# A nanobody against a Thermoactinomycetaceae response regulator

The target is a response regulator transcription factor from Thermoactinomycetaceae, possibly a single domain of it.

Target sequence: MEEHQVDLTPMERKVAIQIAKGKTNAEIADHLFISQRRVGQLISSIKRKWQVHSRVLIGMMALHLGWATLAIHPRTVEVLEKKVHVR

Starting nanobody, numbered sequentially along the chain: QVQLVESGGGLVQAGGTLKLSCAASGSTSDIFAMAWYRQAPGKQRELVASIVMGDYTYYADSVKGRFTISKDNAENTLYLRMNSLKPEDTAVYYCKALVIRRGNVFAYWGQGTQVTVSS

This is the structural model for those sequences.
Amino acid sequence: MEEHQVDLTPMERKVAIQIAKGKTNAEIADHLFISQRRVGQLISSIKRKWQVHSRVLIGMMALHLGWATLAIHPRTVEVLEKKVHVR
Amino acid sequence: QVQLVESGGGLVQAGGTLKLSCAASGSTSDIFAMAWYRQAPGKQRELVASIVMGDYTYYADSVKGRFTISKDNAENTLYLRMNSLKPEDTAVYYCKALVIRRGNVFAYWGQGTQVTVSS
């Protein structure tokens, strides 16, 4: 049994993206206009397809795939560097 | 393209130990997860253990505390150390890798190695 391409459904992809954004199941359900039970079912399917067994890893996968991104404001980095030099 | 080759299977008595190896070659830098599956005659292939992003491990309930998955990144080799083996562990063991490329996930499988545990 060989699996050459592993695809999420469009709804599974949307759920993975929201998890990467730090949303709770309730927030995801509201955002996608589905029940929390349906969100749980979609998460279980994603876990099986991607061999991940935690919510955190679903989010990390979506980031790694480029479906969501983390942005760090350049001014935040500059402020932290100033504090280090003052000390 | 990733190629996986399993080794280390064999015949062992119940209570014994085996260490399986899975050597990965090809475009191995794109591998984000590796796993061991097993398939006994007449049964569906089942997940035994997985390791994701080099650190995050999972074990099926039937093997927790007895089996240890690990990966040597320098050698691109996945291991499964199996202690306290039972006849129920008898199966063909398969290595699987998941690869991410350009927004897609691909799965690759090895050919399998037979593990036989006798009473």

Every complex described here is a model, and every binding outcome is a prediction drawn from those models, not a measurement.

## Positions in CDR3 and CDR1

The first variant carries Asn104Gly in the binder's CDR3, and its predicted affinity is about the same as that of the starting design, our first parent. Asn104 hydrogen-bonds to target Gln5, which glycine has no side chain to do. The bond may be dispensable, but the variant's pose is too uncertain to show what replaces it. The parent stays.

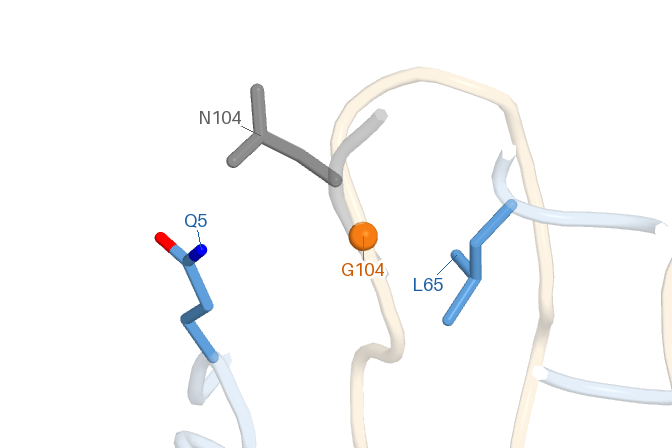
Asn104Gly near target Gln5 and Leu65, with the old side chain in gray, the new one in orange and target residues in blue. Throughout, dashed lines are the polar contacts of just the one model drawn; the text counts only contacts that most of the models share.

Ala35His, in CDR1, lowers predicted affinity and is dropped. Ala35 only grazes target Gln51. A histidine ring may be too bulky here, though without a reliable pose that is conjecture.

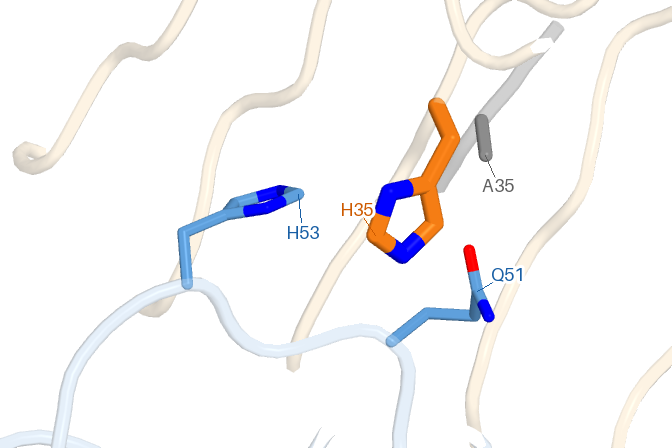
Ala35His beside target Gln51 and His53.

With Phe32Asp in CDR1 and Leu98Asp in CDR3, predicted affinity is again lower. In the parent, Phe32 rests on target Met61, and Leu98 on target Trp50 and Gln51. Burying carboxylates in place of nonpolar groups is generally costly, but the pose is uncertain and neither swap can be singled out. Both are discarded.

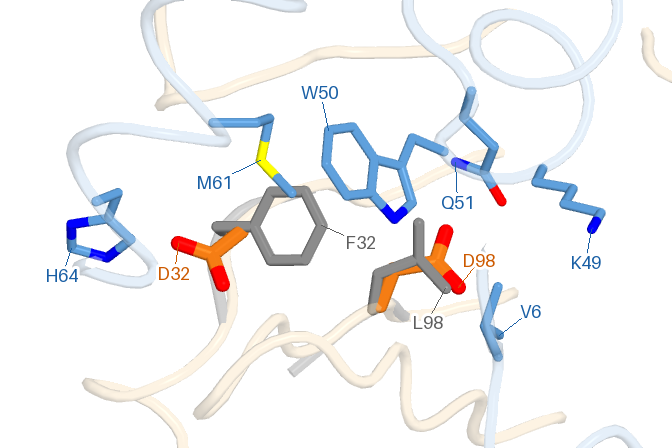
Leu98Asp and Phe32Asp laid onto the parent's pose, near target Val6, Lys49, Trp50, Gln51, Met61 and His64.

## The CDR3 strand and the target's N-terminus

Phe32Tyr together with Ala107Gln in CDR3 gives higher predicted affinity. Tyr32 keeps the ring contact with target Met61 and adds a hydrogen bond to the backbone of target Trp50. Position 107 pairs backbone to backbone with target His4, as in a β-sheet; glutamine preserves that pairing and also lies against His4 and Val6. Either addition could help, and the double variant becomes the parent.

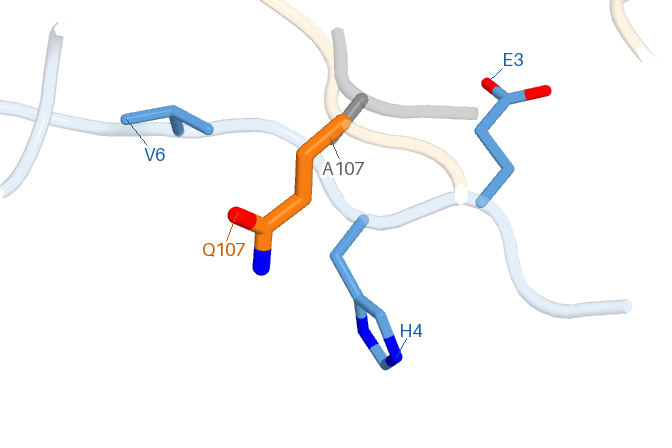
Ala107Gln alongside target Glu3, His4 and Val6.

Next comes Tyr108Lys, at the end of CDR3, and predicted affinity is higher. Tyr108 touches and hydrogen-bonds to target Glu3. Lysine still lies against Glu3, but also reaches target Met1 and bonds to its backbone, while the backbone of binder Val2 gains a hydrogen bond to Glu3. A flexible, positive side chain plausibly suits this acidic end of the target. Lys108 is carried forward.

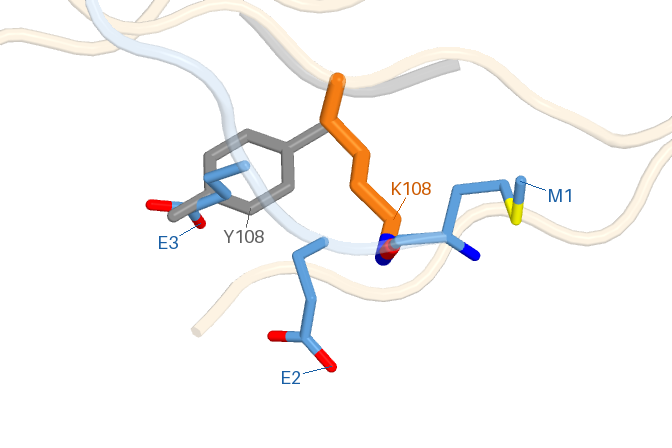
Tyr108Lys with target Met1, Glu2 and Glu3.

Shortening a side chain by one methylene, Gln107Asn, gives lower predicted affinity. The backbone pairing with target His4 survives, but asparagine no longer reaches target Val6. Farther away, binder Tyr32 loses its bond to target Trp50, so the cost may be partly indirect. Gln107 stays.

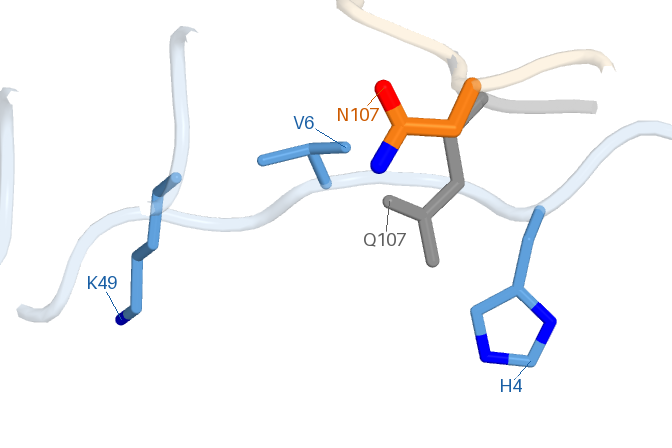
Gln107Asn near target His4, Val6 and Lys49.

## The CDR3 loop and its neighbors

Predicted affinity is much lower for Ile100Glu in CDR3. Ile100 sits on a helical patch formed by target Met61, His64 and Leu65. Glutamate touches the same residues and even hydrogen-bonds to His64, while binder Asn104 and Val105 lose side-chain contact with target Gln5 and Val6, respectively. The new bond probably cannot repay the cost of stripping water from a charge on this largely nonpolar surface. The parent keeps Ile100.

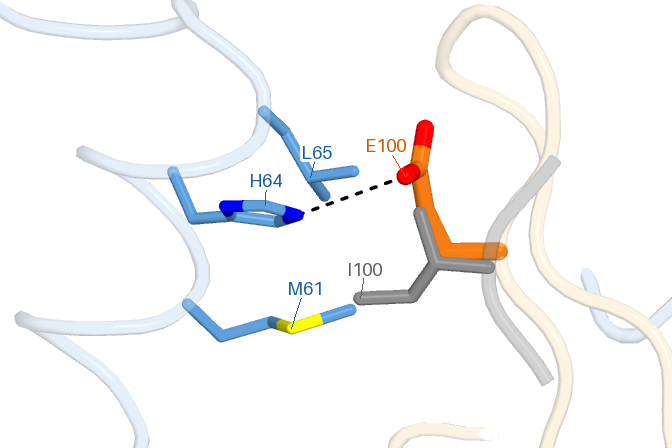
Ile100Glu against target Met61, His64 and Leu65.

Combining Tyr58Asn in CDR2 with the reversions Gln107Ala and Lys108Tyr leaves predicted affinity essentially unchanged. Asn58 gives up the contact with target His53, Ala107 that with Val6, and Tyr108 that with Met1, although it bonds to Glu3 again. Binder Tyr56 shifts from target Leu57 toward His53. The contacts do not explain why these losses cost so little, and the parent is retained.

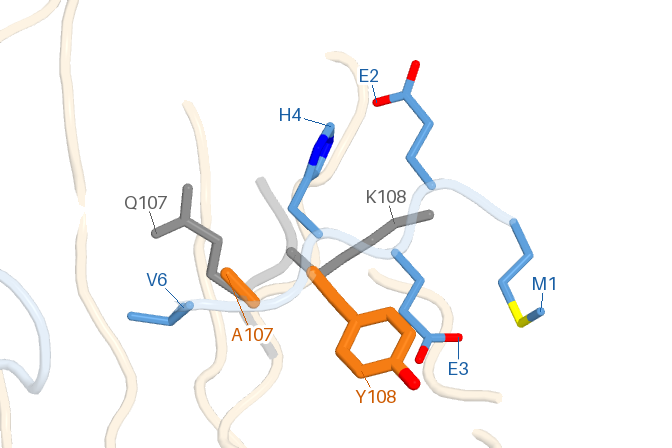
Gln107Ala and Lys108Tyr along target Met1, Glu2, Glu3, His4 and Val6.

The pair Tyr32Gly and Asn104Leu has lower predicted affinity and is set aside. Glycine forfeits both the contact with target Met61 and the bond to Trp50. Leu104 cannot hydrogen-bond to target Gln5 and merely brushes it and Leu65. Since position 104 has already tolerated glycine, the missing tyrosine is the likelier cause, though this variant does not isolate it.

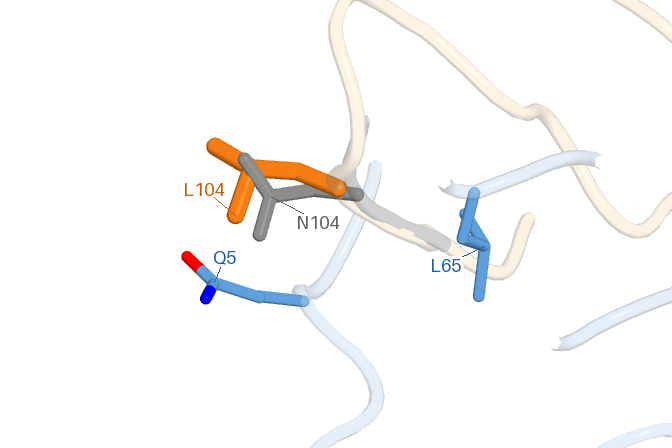
Asn104Leu near target Gln5 and Leu65.

For Arg101Lys with Gln107Tyr, both in CDR3, predicted affinity holds about level. Lysine preserves the salt bridge that arginine makes with target Glu3. Tyr107 keeps the backbone pairing with target His4 and lies against His4 and Val6. The main interactions are thus conserved, and neither swap is adopted.

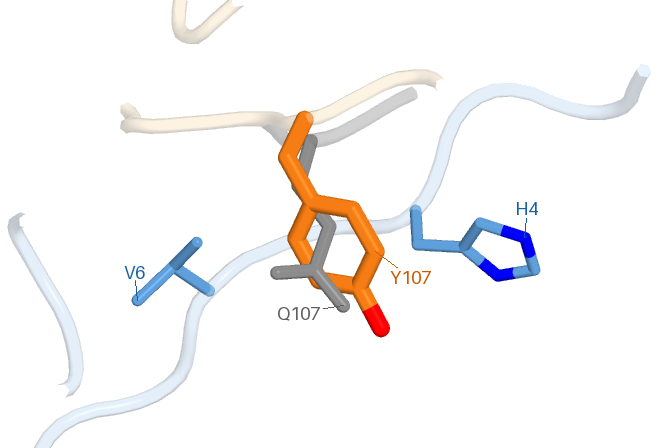
Gln107Tyr beside target His4 and Val6.

## CDR2, CDR3 and the target's helical face

Met53Phe in CDR2, with Asn104Lys and Gln107Asp, yields higher predicted affinity. Where binder Met53 touches only target Met61 in the parent, phenylalanine spreads across Leu57, Met60 and Met61. Lys104 loses the hydrogen bond to target Gln5, and Asp107 keeps the contacts with His4 and Val6. Broader coverage of the nonpolar helix is an appealing explanation, but the swaps are tested only together. All three enter the parent.

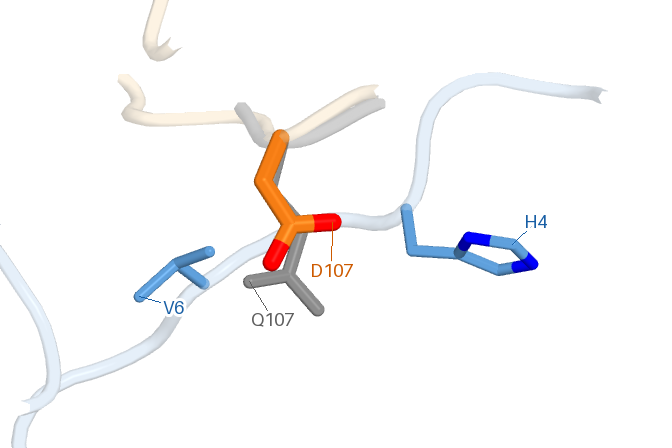
Gln107Asp next to target His4 and Val6.

The following variant joins Tyr56Phe in CDR2 to Leu98Gly and Asp107Gln, and predicted affinity is higher still. Phe56 covers target Leu57 and Met60 as tyrosine does, suggesting that the ring is what counts. Gly98 all but abandons leucine's contact with target Gln51. Gln107 keeps His4 and Val6 and now also bonds to the backbone of target Lys49, perhaps using room vacated by the leucine. Credit cannot be divided, and the whole set is kept.

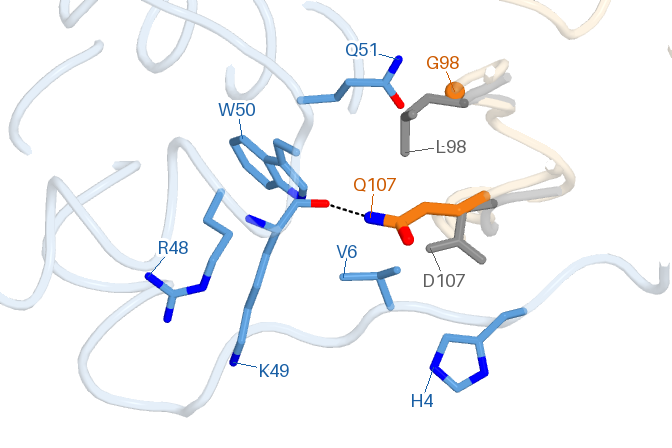
Asp107Gln and Leu98Gly among target His4, Val6, Arg48, Lys49, Trp50 and Gln51.

## Around target Trp50, Gln51 and the N-terminal strand

On its own, Ala33Leu in CDR1 makes predicted affinity higher. Alanine scarcely reaches target Gln51, whereas leucine settles against it. Binder Tyr37, in the framework, also regains a hydrogen bond to Gln51, and Val105 regains contact with target Val6. The larger side chain appears to fill spare space, and this variant becomes the parent.

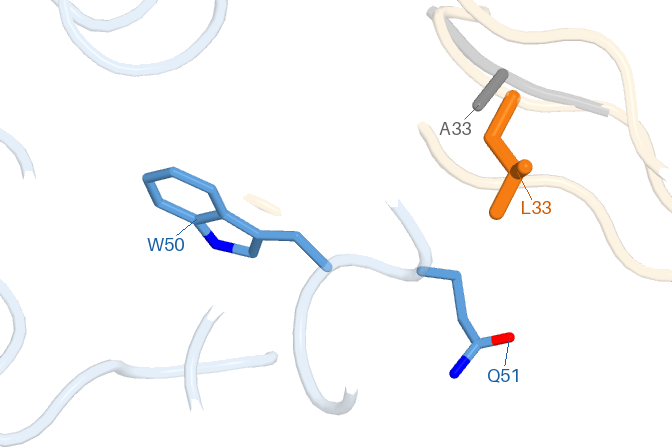
Ala33Leu beside target Trp50 and Gln51.

Tyr32Ile brings a much lower predicted affinity and is rejected. Isoleucine still touches target Met61 and adds His64, but cannot bond to the backbone of Trp50. Binder Val52 also loses contact with the target's own Val52. Nonpolar contact alone seems a poor substitute for a ring that also carries a well-placed hydroxyl.

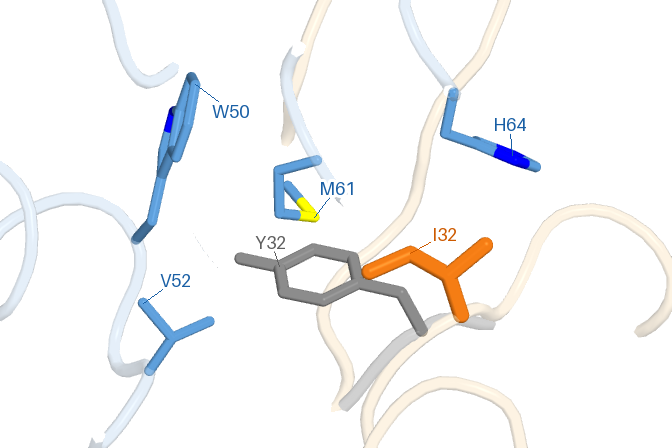
Tyr32Ile among target Trp50, Val52, Met61 and His64.

Gln107Tyr is now tried alone, and predicted affinity is far lower. Tyrosine retains glutamine's contacts with target His4, Val6 and Lys49, and adds contact with Trp50 and Gln51 and a bond to the Trp50 backbone. Binder Val2 loses its bond to target Glu3, but that also happens in the earlier, neutral variant with Tyr107. The contacts therefore do not explain the drop, and a swap tolerated in one setting need not be tolerated in another. Gln107 remains.

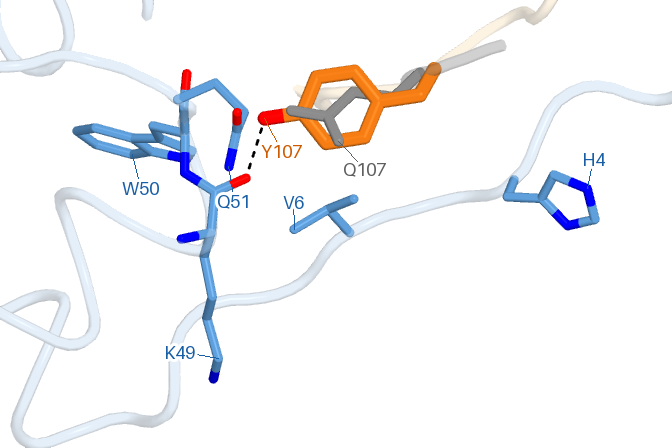
Gln107Tyr with target His4, Val6, Lys49, Trp50 and Gln51.

With Tyr58Asn, Lys104Arg and Lys108Tyr, predicted affinity is much lower. Asn58 still touches target His53, and Arg104, like lysine, only skims target Gln5 and Leu65. Tyr108 bonds to target Glu3 but gives up Met1, while binder Val2 and Phe106 lose their links to Glu3 and His4, respectively. This fits the earlier advantage of lysine at 108. However, Asn58 and Tyr108 have also appeared together without net cost, so the cause stays unresolved. None of these swaps is kept.

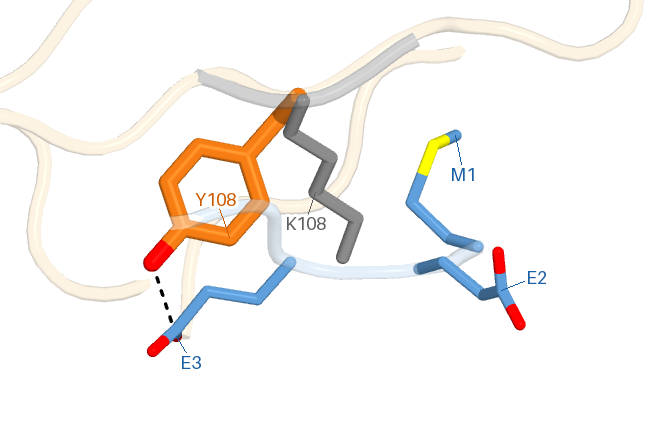
Lys108Tyr near target Met1, Glu2 and Glu3.

Leu33Pro in CDR1 also leaves predicted affinity far lower. Proline trades leucine's close contact with target Gln51 for glancing contact with Trp50 and Gln51, and neighboring binder Tyr32 loses its bond to the Trp50 backbone. Proline restricts backbone geometry, so it may disturb the loop as well as leave a gap. Leu33 is retained.

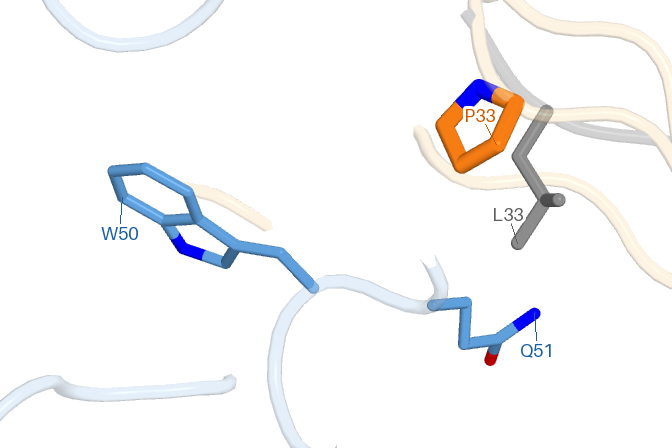
Leu33Pro near target Trp50 and Gln51.

## What this target asks of a binder

The best design is the parent established by Ala33Leu. It differs from the start by Phe32Tyr, Ala33Leu, Met53Phe, Tyr56Phe, Leu98Gly, Asn104Lys, Ala107Gln and Tyr108Lys. Its predicted affinity is much higher than the starting design's, and its interface is modeled with confidence.

Final sequence: QVQLVESGGGLVQAGGTLKLSCAASGSTSDIYLMAWYRQAPGKQRELVASIVFGDFTYYADSVKGRFTISKDNAENTLYLRMNSLKPEDTAVYYCKAGVIRRGKVFQKWGQGTQVTVSS

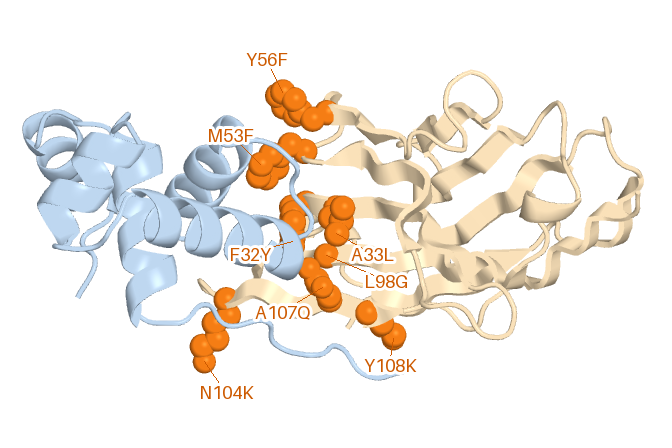
The final complex, with the target in pale blue, the binder in pale orange and side chains that differ from the start as orange spheres.

On the target's helical face, from Leu57 to Leu65, the predictions favor nonpolar cover. Binder Phe53, Phe56 and Ile100 supply it, although the two phenylalanines are tested only alongside other swaps. Around target Trp50 and Gln51, they favor tyrosine at binder position 32, for both its ring and its hydrogen bond, and leucine at 33, with Tyr37 also bonding to Gln51.

Along the target's N-terminus, the favored arrangement is backbone pairing, from binder Val105 to target Val6 and from Gln107 to His4. Positive side chains at binder positions 101 and 108 complement this acidic stretch, with Arg101 forming a salt bridge to target Glu3. Glutamine is the best-supported choice at 107, while position 104 appears more permissive.

The predictions disfavor glutamate at binder position 100, loss of the aromatic ring at 32, proline at 33, histidine at 35, and asparagine at 107, as well as tyrosine there in the final setting. An extra hydrogen bond or contact does not guarantee higher predicted affinity: the side chain must also suit its surroundings.